The starting design is a 71-residue minibinder modelled against the probable chemoreceptor glutamine deamidase CheD from Ferroacidibacillus organovorans.

Target sequence: MVIVKVGMADAAVAHAPNVLRTLGLGSCVGIALYDPHVKVAGLSHIMLPSSVGHHDGNPAKYANTGVPHLLELMEREGARRSRIKAKIAGGAQMFHSAALPDVARVGPRNVEAVRAILHAAAIEIIAQEVGGSIGRTVELDAETGLYHIRTAMAPPYTV

Starting binder: SKYAGGVFDQKVFDALHDEMEDLVHEDDPDAKKINEIFEFLVELAANDPGNTEAHVTVFDYRNTIKYLFGN

The predicted pose of the binder on its target:
């Protein structure tokens, strides 16, 4: 069993029995995709809702490009889109600020964008641990498809 | 700020971000070094209130630090 570490604005794929982990989801969203037939898991750590107006060439940073990118990686590993289900976590609104209103809304906007792109891709979201004002660290187990969620203040749980 | 002299510099921010990514993923993360880099990221982001990505980066590292070290 290997823990594959997924950084901010990055994505990775793992086969059973490996685990994908990403740290510190505040306003970012951890998108977990899983094909249970071939036991191929994908995890993407997106930061922003849309790539429009951004020219950095990193599809994993944005919700609208991050989901298609992760699907391509998973398909190369033998996954089929028709079998893939999604679980998502993160998208917190950590503060309210009149001075930084666009930053304060990133979390909810990320969740909305991720839901929209998954819907357009016909991928069912079977669990959502989103919003609130708490940070989350997540692990996706490629053997089981379970999404382990850890916070600083509460016991860890699985969806 | 000793970085950018009160002006946001994307190259400096990106370099600190890359270093922070390495540090937070170590098996035994160095809390002192991580907090030092984090403070620089905060200072740089404060110099560019309109830089959403920089502020999101700071936000998520604050959560990472809280997860790793409980503060």
């Amino acid at each position: 069993m290997v823990i594959v570490k997924v950084g901010m604005a990055d994505a990775a794929v793992a086969h059973a029995p490996n685990v994908l982990r990403t740290l510190g989801l505040g306003s970012c969203v951890g998108i977990a995709l899983y094909d249970p037939h071939v036991k191929v898991a994908g995890l993407s750590h997106i930061m922003l809702p849309s790539s429009v107006g951004h020219h950095d060439g990193n599809p994993a940073k944005y919700a609208n490009t991050g989901v298609p990118h992760l699907l391509e990686l998973m398909e190369r590993e033998g996954a089929r889109r028709s079998r893939i289900k999604a679980k998502i976590a993160g998208g917190a609104q950590m503060f309210h600020s009149a001075a930084l209103p666009d930053v304060a809304r990133v979390g909810p906007r990320n969740v909305e964008a991720v839901r929209a792109i998954l819907h357009a891709a016909a991928i069912e979201i079977i669990a959502q641990e989103v919003g609130g004002s708490i940070g989350r660290t997540v692990e996706l187990d490629a053997e089981t498809g379970l999404y382990h969620i850890r916070t600083a203040m509460a016991p860890p749980y699985t969806v | 700020s000793k970085y950018a002299g009160g002006v946001f510099d994307q190259k400096v921010f990106d370099a600190l971000h890359d270093e922070m990514e390495d540090l937070v993923h170590e098996d035994d993360p160095d809390a002192k070094k991580i907090n030092e880099i984090f403070e620089f990221l905060v200072e740089l982001a404060a110099n560019d209130p309109g830089n959403t990505e920089a502020h999101v980066t700071v936000f998520d590292y604050r959560n990472t630090i809280k997860y790793l070290f409980g503060n």

The binder sits mainly on its third helix. V56 rests against target M47 and V106, D60 hydrogen-bonds to the backbone of target G26 and S27, and Y67 lies across target L23, T137 and R150. E53 forms a salt bridge with target K61. From the first helix, E21 and H25 add hydrogen bonds at target M8 and K5. All structures and binding changes described here are computed predictions, with nothing measured at the bench.

## Variant 1: N63Q

The predicted effect of N63Q is positive. This third-helix asparagine lies against target G24 and G135. Glutamine, a methylene longer, keeps both and also reaches target M94, so extra reach with the same amide probably explains the gain. Nearby, binder D60 adds a hydrogen bond to the backbone of target C28. This variant becomes the current lead.

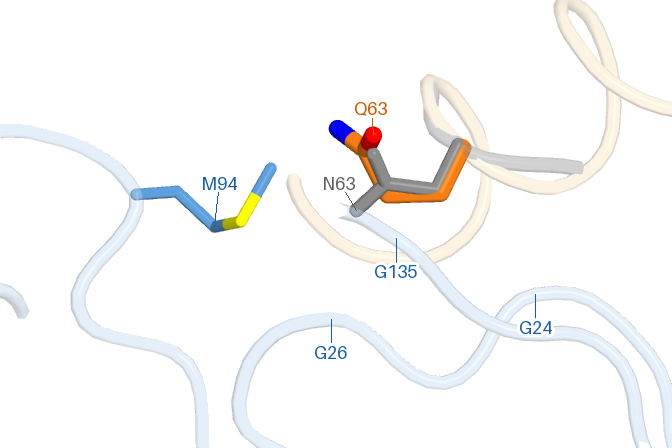
N63Q with target G24, G26, M94 and G135, showing the old side chain in gray, the new in orange and the target in blue. Each close-up shows one of several predicted models, with close polar atoms joined by dashes; some don't hold up in repeat predictions, and the text doesn't count them.

## Variant 2: V56F+F59V

V56F+F59V ranks far lower than the current lead, and no reliable pose emerges. V56 normally nestles against target M47 and V106, while F59 has no consistent partner in the lead. A phenyl ring may be too large for the valine's space, though the swaps cannot be judged separately.

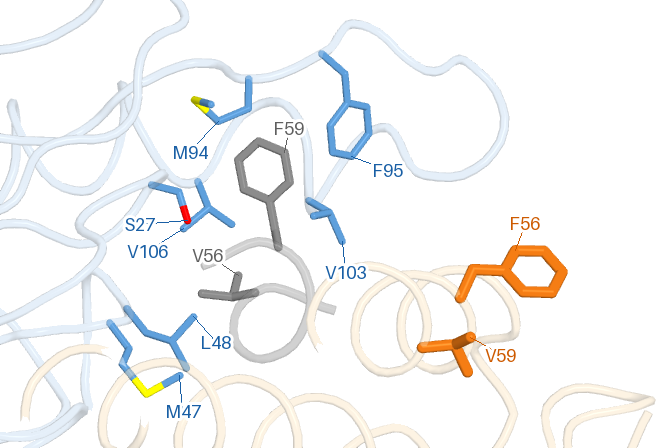
V56F+F59V laid onto the earlier design's pose, with target S27, M47, M94, F95 and V106.

## Variant 3: T57L+F59W

T57L+F59W is predicted to be damaging. Leucine keeps the threonine's contact with target M8 and adds M47, while tryptophan finds target F95. Binder V56, however, loses M47. The leucine may be displacing its neighbour, but either swap could be responsible.

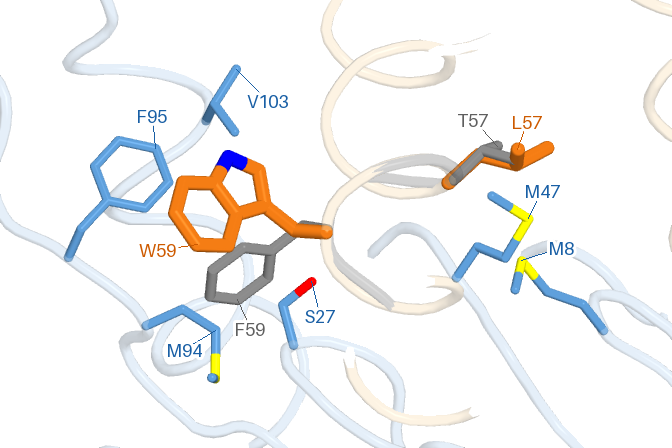
T57L+F59W with target M8, M47, M94, F95 and V103.

## Variant 4: E21V+E53L

With E21V+E53L, the predicted effect is negative. Valine gives up the hydrogen bond from E21 to the backbone of target M8 and finds no lasting contact. Leucine lies against target M47, L48 and K61 and removes a like-charge approach to target D56, but forfeits the K61 salt bridge. The new packing apparently cannot repay the polar losses.

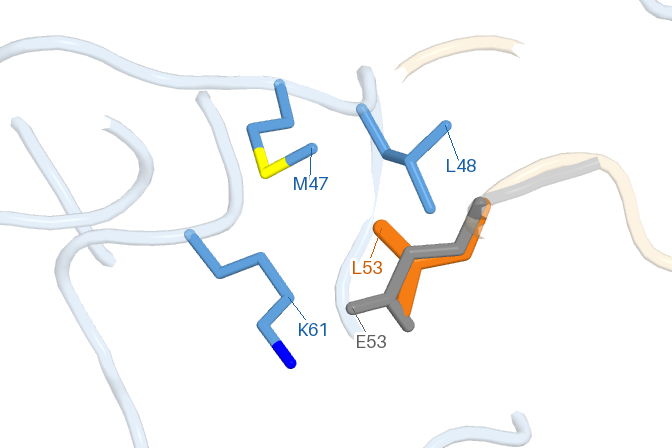
E53L with target M47, L48 and K61.

## Variant 5: V24I+H55W

V24I+H55W ranks higher. On the first helix, isoleucine touches target L23 just as valine does. On the third, histidine meets target L100 and V103, whereas tryptophan keeps only V103, which binder T52 now touches too. Larger nonpolar side chains may cover these greasy surfaces better, but the contacts offer no clear explanation. Both swaps pass into the current lead.

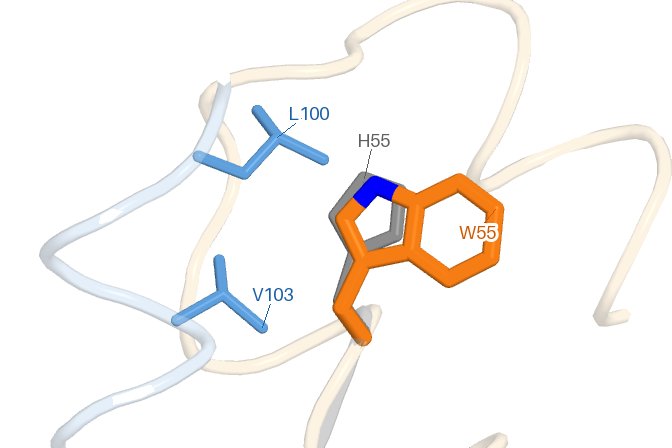
H55W with target L100 and V103.

## Variant 6: H25Y

H25Y is predicted to be tolerated, with no real change in rank. Tyrosine preserves the packing and backbone hydrogen bond at target K5. It also leans on target L23 and hydrogen-bonds to T22 and the backbone of V6 and L23, while binder Q63 loses target G24. The richer network brings no evident benefit, and H25 stays.

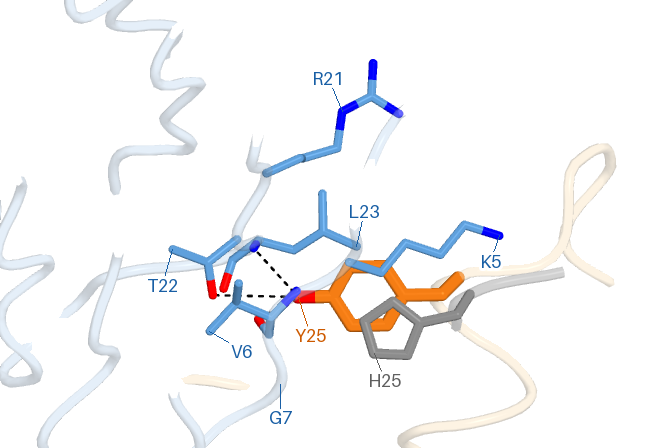
H25Y with target K5, V6, T22 and L23.

## Variant 7: F59V+Q63L

The pair F59V+Q63L ranks lower. In the current lead, F59 rests on target F95 and V103, but the shorter valine touches only M94. Leucine keeps the glutamine's partners, target G24, M94 and G135, without its hydrogen-bonding amide. Losing the ring, the amide or both could account for the drop.

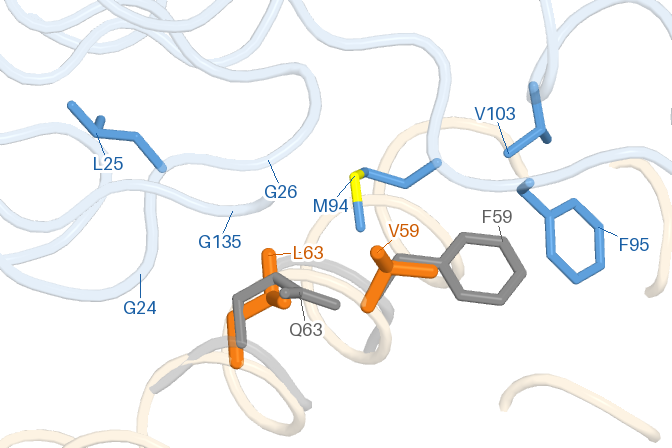
F59V+Q63L with target G24, M94, F95, V103 and G135.

## Variant 8: H25W+Q63K

The predicted effect of H25W+Q63K is negative. Tryptophan spreads over target K5, R21, T22 and L23, but the backbone hydrogen bond to K5 disappears. Lysine keeps the glutamine's neighbours, placing a charge among target G24, M94 and G135, none of which can pair with it. Either change is a plausible cost.

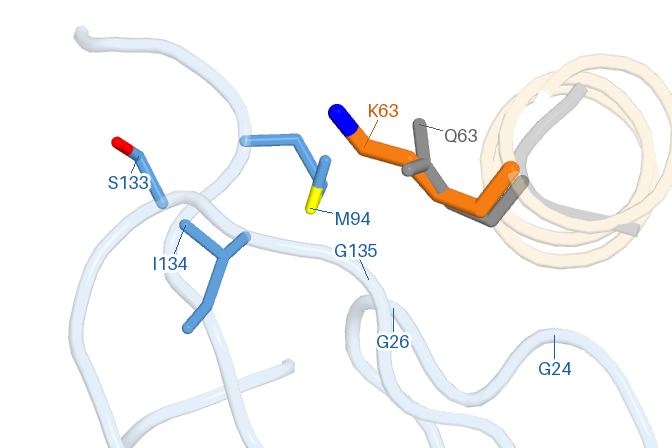
Q63K with target G24, M94 and G135.

## Variant 9: Y67F

Y67F ranks level with the current lead. Near the end of the third helix, phenylalanine covers target L23, T137 and R150 just as tyrosine does, suggesting that the hydroxyl contributes little. The lead keeps Y67.

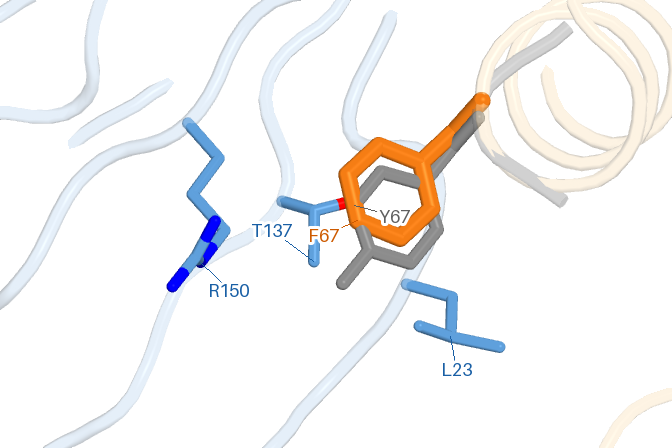
Y67F with target L23, T137 and R150.

## Variant 10: P49K

For P49K, the predicted effect is neutral. This position, in the loop before the third helix, only grazes target L100 as either proline or lysine. It is probably too peripheral to matter, and the proline remains.

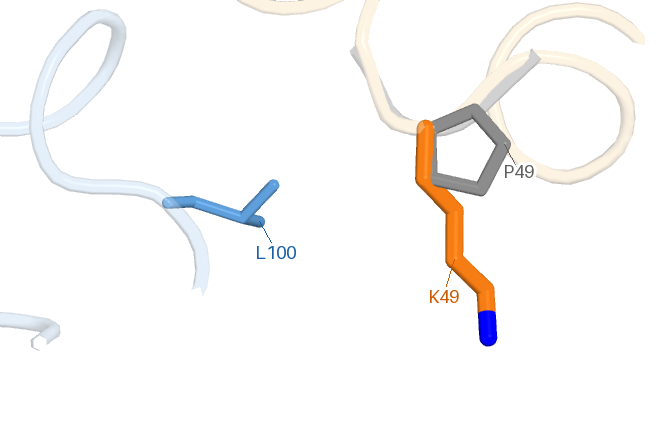
P49K with target L100.

## Variant 11: K11E+T52I

K11E+T52I is predicted to be damaging. Position 11, on the first helix, has no stable target contact with either charge. At position 52, threonine touches target V103, but isoleucine meets D102 instead. A nonpolar group beside a carboxylate is a poor match, although an indirect effect of the charge reversal remains possible.

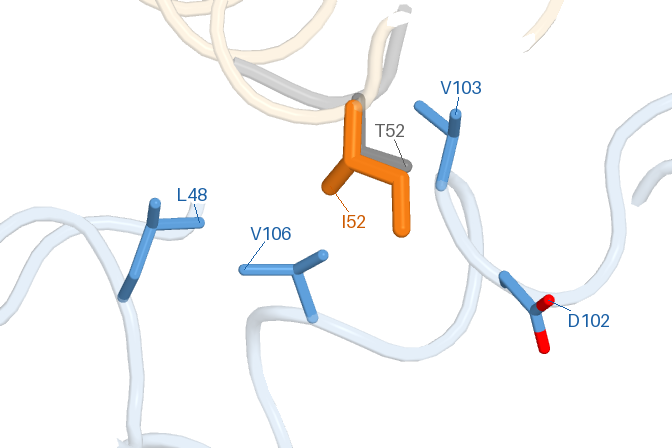
T52I with target D102, V103 and V106.

## Variant 12: Y67H

Y67H leaves the ranking essentially unchanged. Histidine lets go of target L23 and R150 but stays against T137 and hydrogen-bonds to it. Binder I24 also loses target L23. The new bond may offset the reduced packing, or this site may simply be undemanding. Tyrosine is retained.

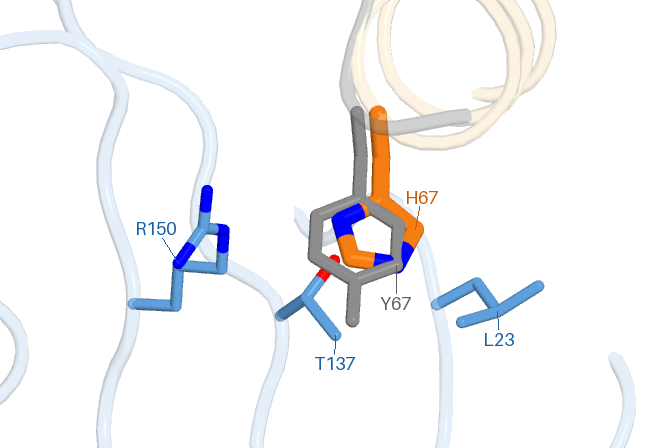
Y67H with target L23, T137 and R150.

## Variant 13: F59W+D60Y

F59W+D60Y is predicted to be advantageous. Tryptophan keeps the phenylalanine's hold on target F95 and V103 and extends to S27, M94 and V106. Tyrosine abandons the aspartate's hydrogen bonds to the backbone of target G26, S27 and C28, lying instead against M8, L23, G24 and H45.

Broad aromatic packing seems to outweigh those bonds, perhaps partly because an aspartate is costly to strip of water. Neither swap is tested alone, and F59W ranks lower when paired with T57L, so the credit belongs to the pair. Both join the current lead.

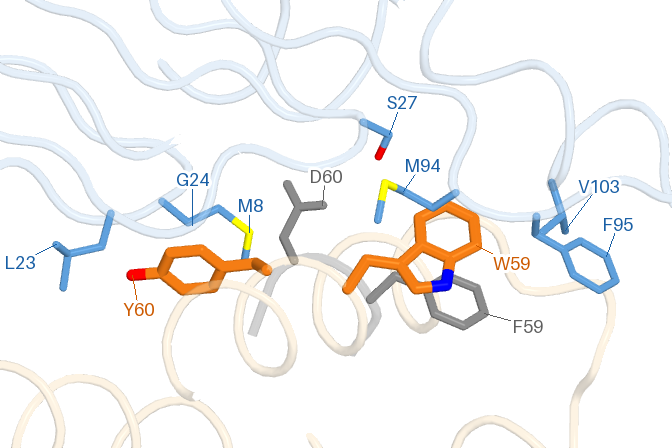
F59W+D60Y with target M8, L23, G24, S27, M94, F95 and V103.

## Variant 14: V56E+Y67L

The predicted effect of V56E+Y67L is strongly negative, leaving no trustworthy pose. Glutamate would put a charge where valine meets the nonpolar target M47 and V106, and leucine removes the ring from target L23, T137 and R150. Since position 67 accepts other changes, V56E is the likelier cause, though it is not isolated.

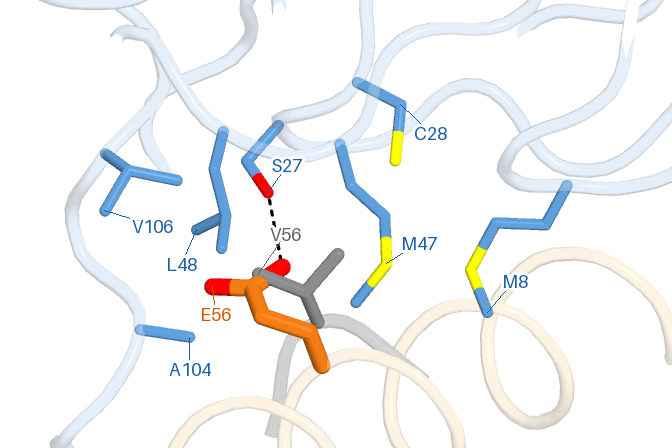
V56E with target M8, M47, L48 and V106.

## Variant 15: T52F

T52F ranks lower. Phenylalanine keeps the threonine's contacts with target V103 and V106 but also presses on D102, and binder W59 loses V106. As with isoleucine, a larger nonpolar group ends up against the aspartate, which suggests that this corner suits something small and polar.

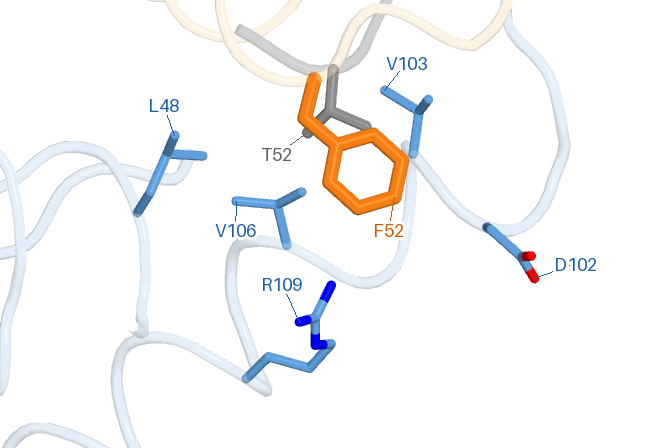
T52F with target D102, V103 and V106.

## Variant 16: Y67F

Y67F, now in the lead carrying W59 and Y60, is again predicted to be tolerated, with no gain. Either ring rests on target L23, T137 and R150, so the hydroxyl still looks dispensable. Y67 stays.

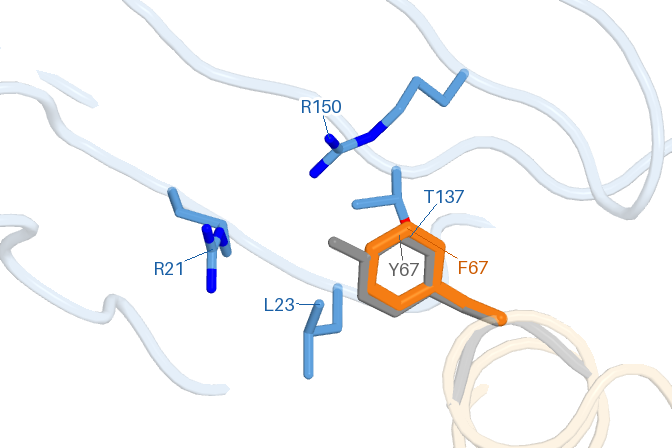
Y67F with target R21, L23, T137 and R150.

## The final design

The best design overall is variant 13, which carries V24I+H55W+F59W+D60Y+N63Q. It ranks far higher than the start, and its interface is predicted with confidence.

Final binder: SKYAGGVFDQKVFDALHDEMEDLIHEDDPDAKKINEIFEFLVELAANDPGNTEAWVTVWYYRQTIKYLFGN

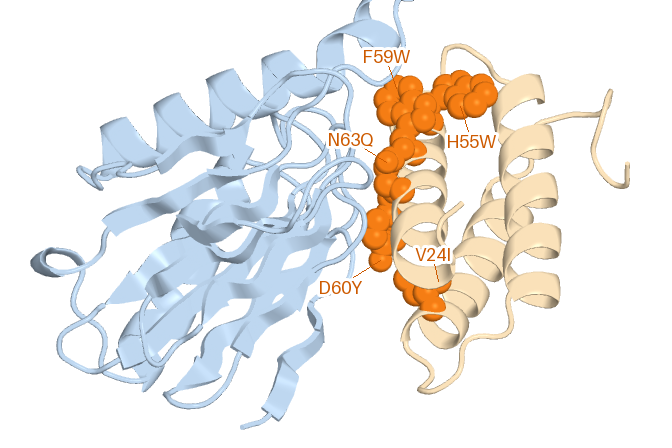
The final complex, with the target in pale blue, the binder in pale orange and the side chains that differ from the start as orange spheres.

## What this target wants

The predictions favor a helix with a small hydrophobic residue and large aromatics at its centre. Binder V56 fits against target M47 and V106. W59 covers the patch around target M94, F95 and V103, and Y60 lies against M8, L23 and H45, a benefit seen only for the two together. W55 on target V103 likewise shares its gain with I24, which has no steady contact in the final model. At position 63, glutamine is preferred to asparagine, reaching target M94 and, in the final design, hydrogen-bonding to the backbone of G135.

Around this core, the predictions favor keeping the polar anchors: binder E21 on the backbone of target M8, H25 at K5 and E53 paired with K61. Position 52 does best as threonine, and bulky nonpolar groups beside target D102 are best avoided. Bulk or charge at position 56 looks riskiest, while valine at 59, leucine at 57 and leucine or lysine at 63 are also suspect, although all of these come from paired swaps. There is freedom elsewhere, since position 67 accepts tyrosine, phenylalanine or histidine, position 25 accepts tyrosine and position 49 accepts lysine, all without a predicted gain.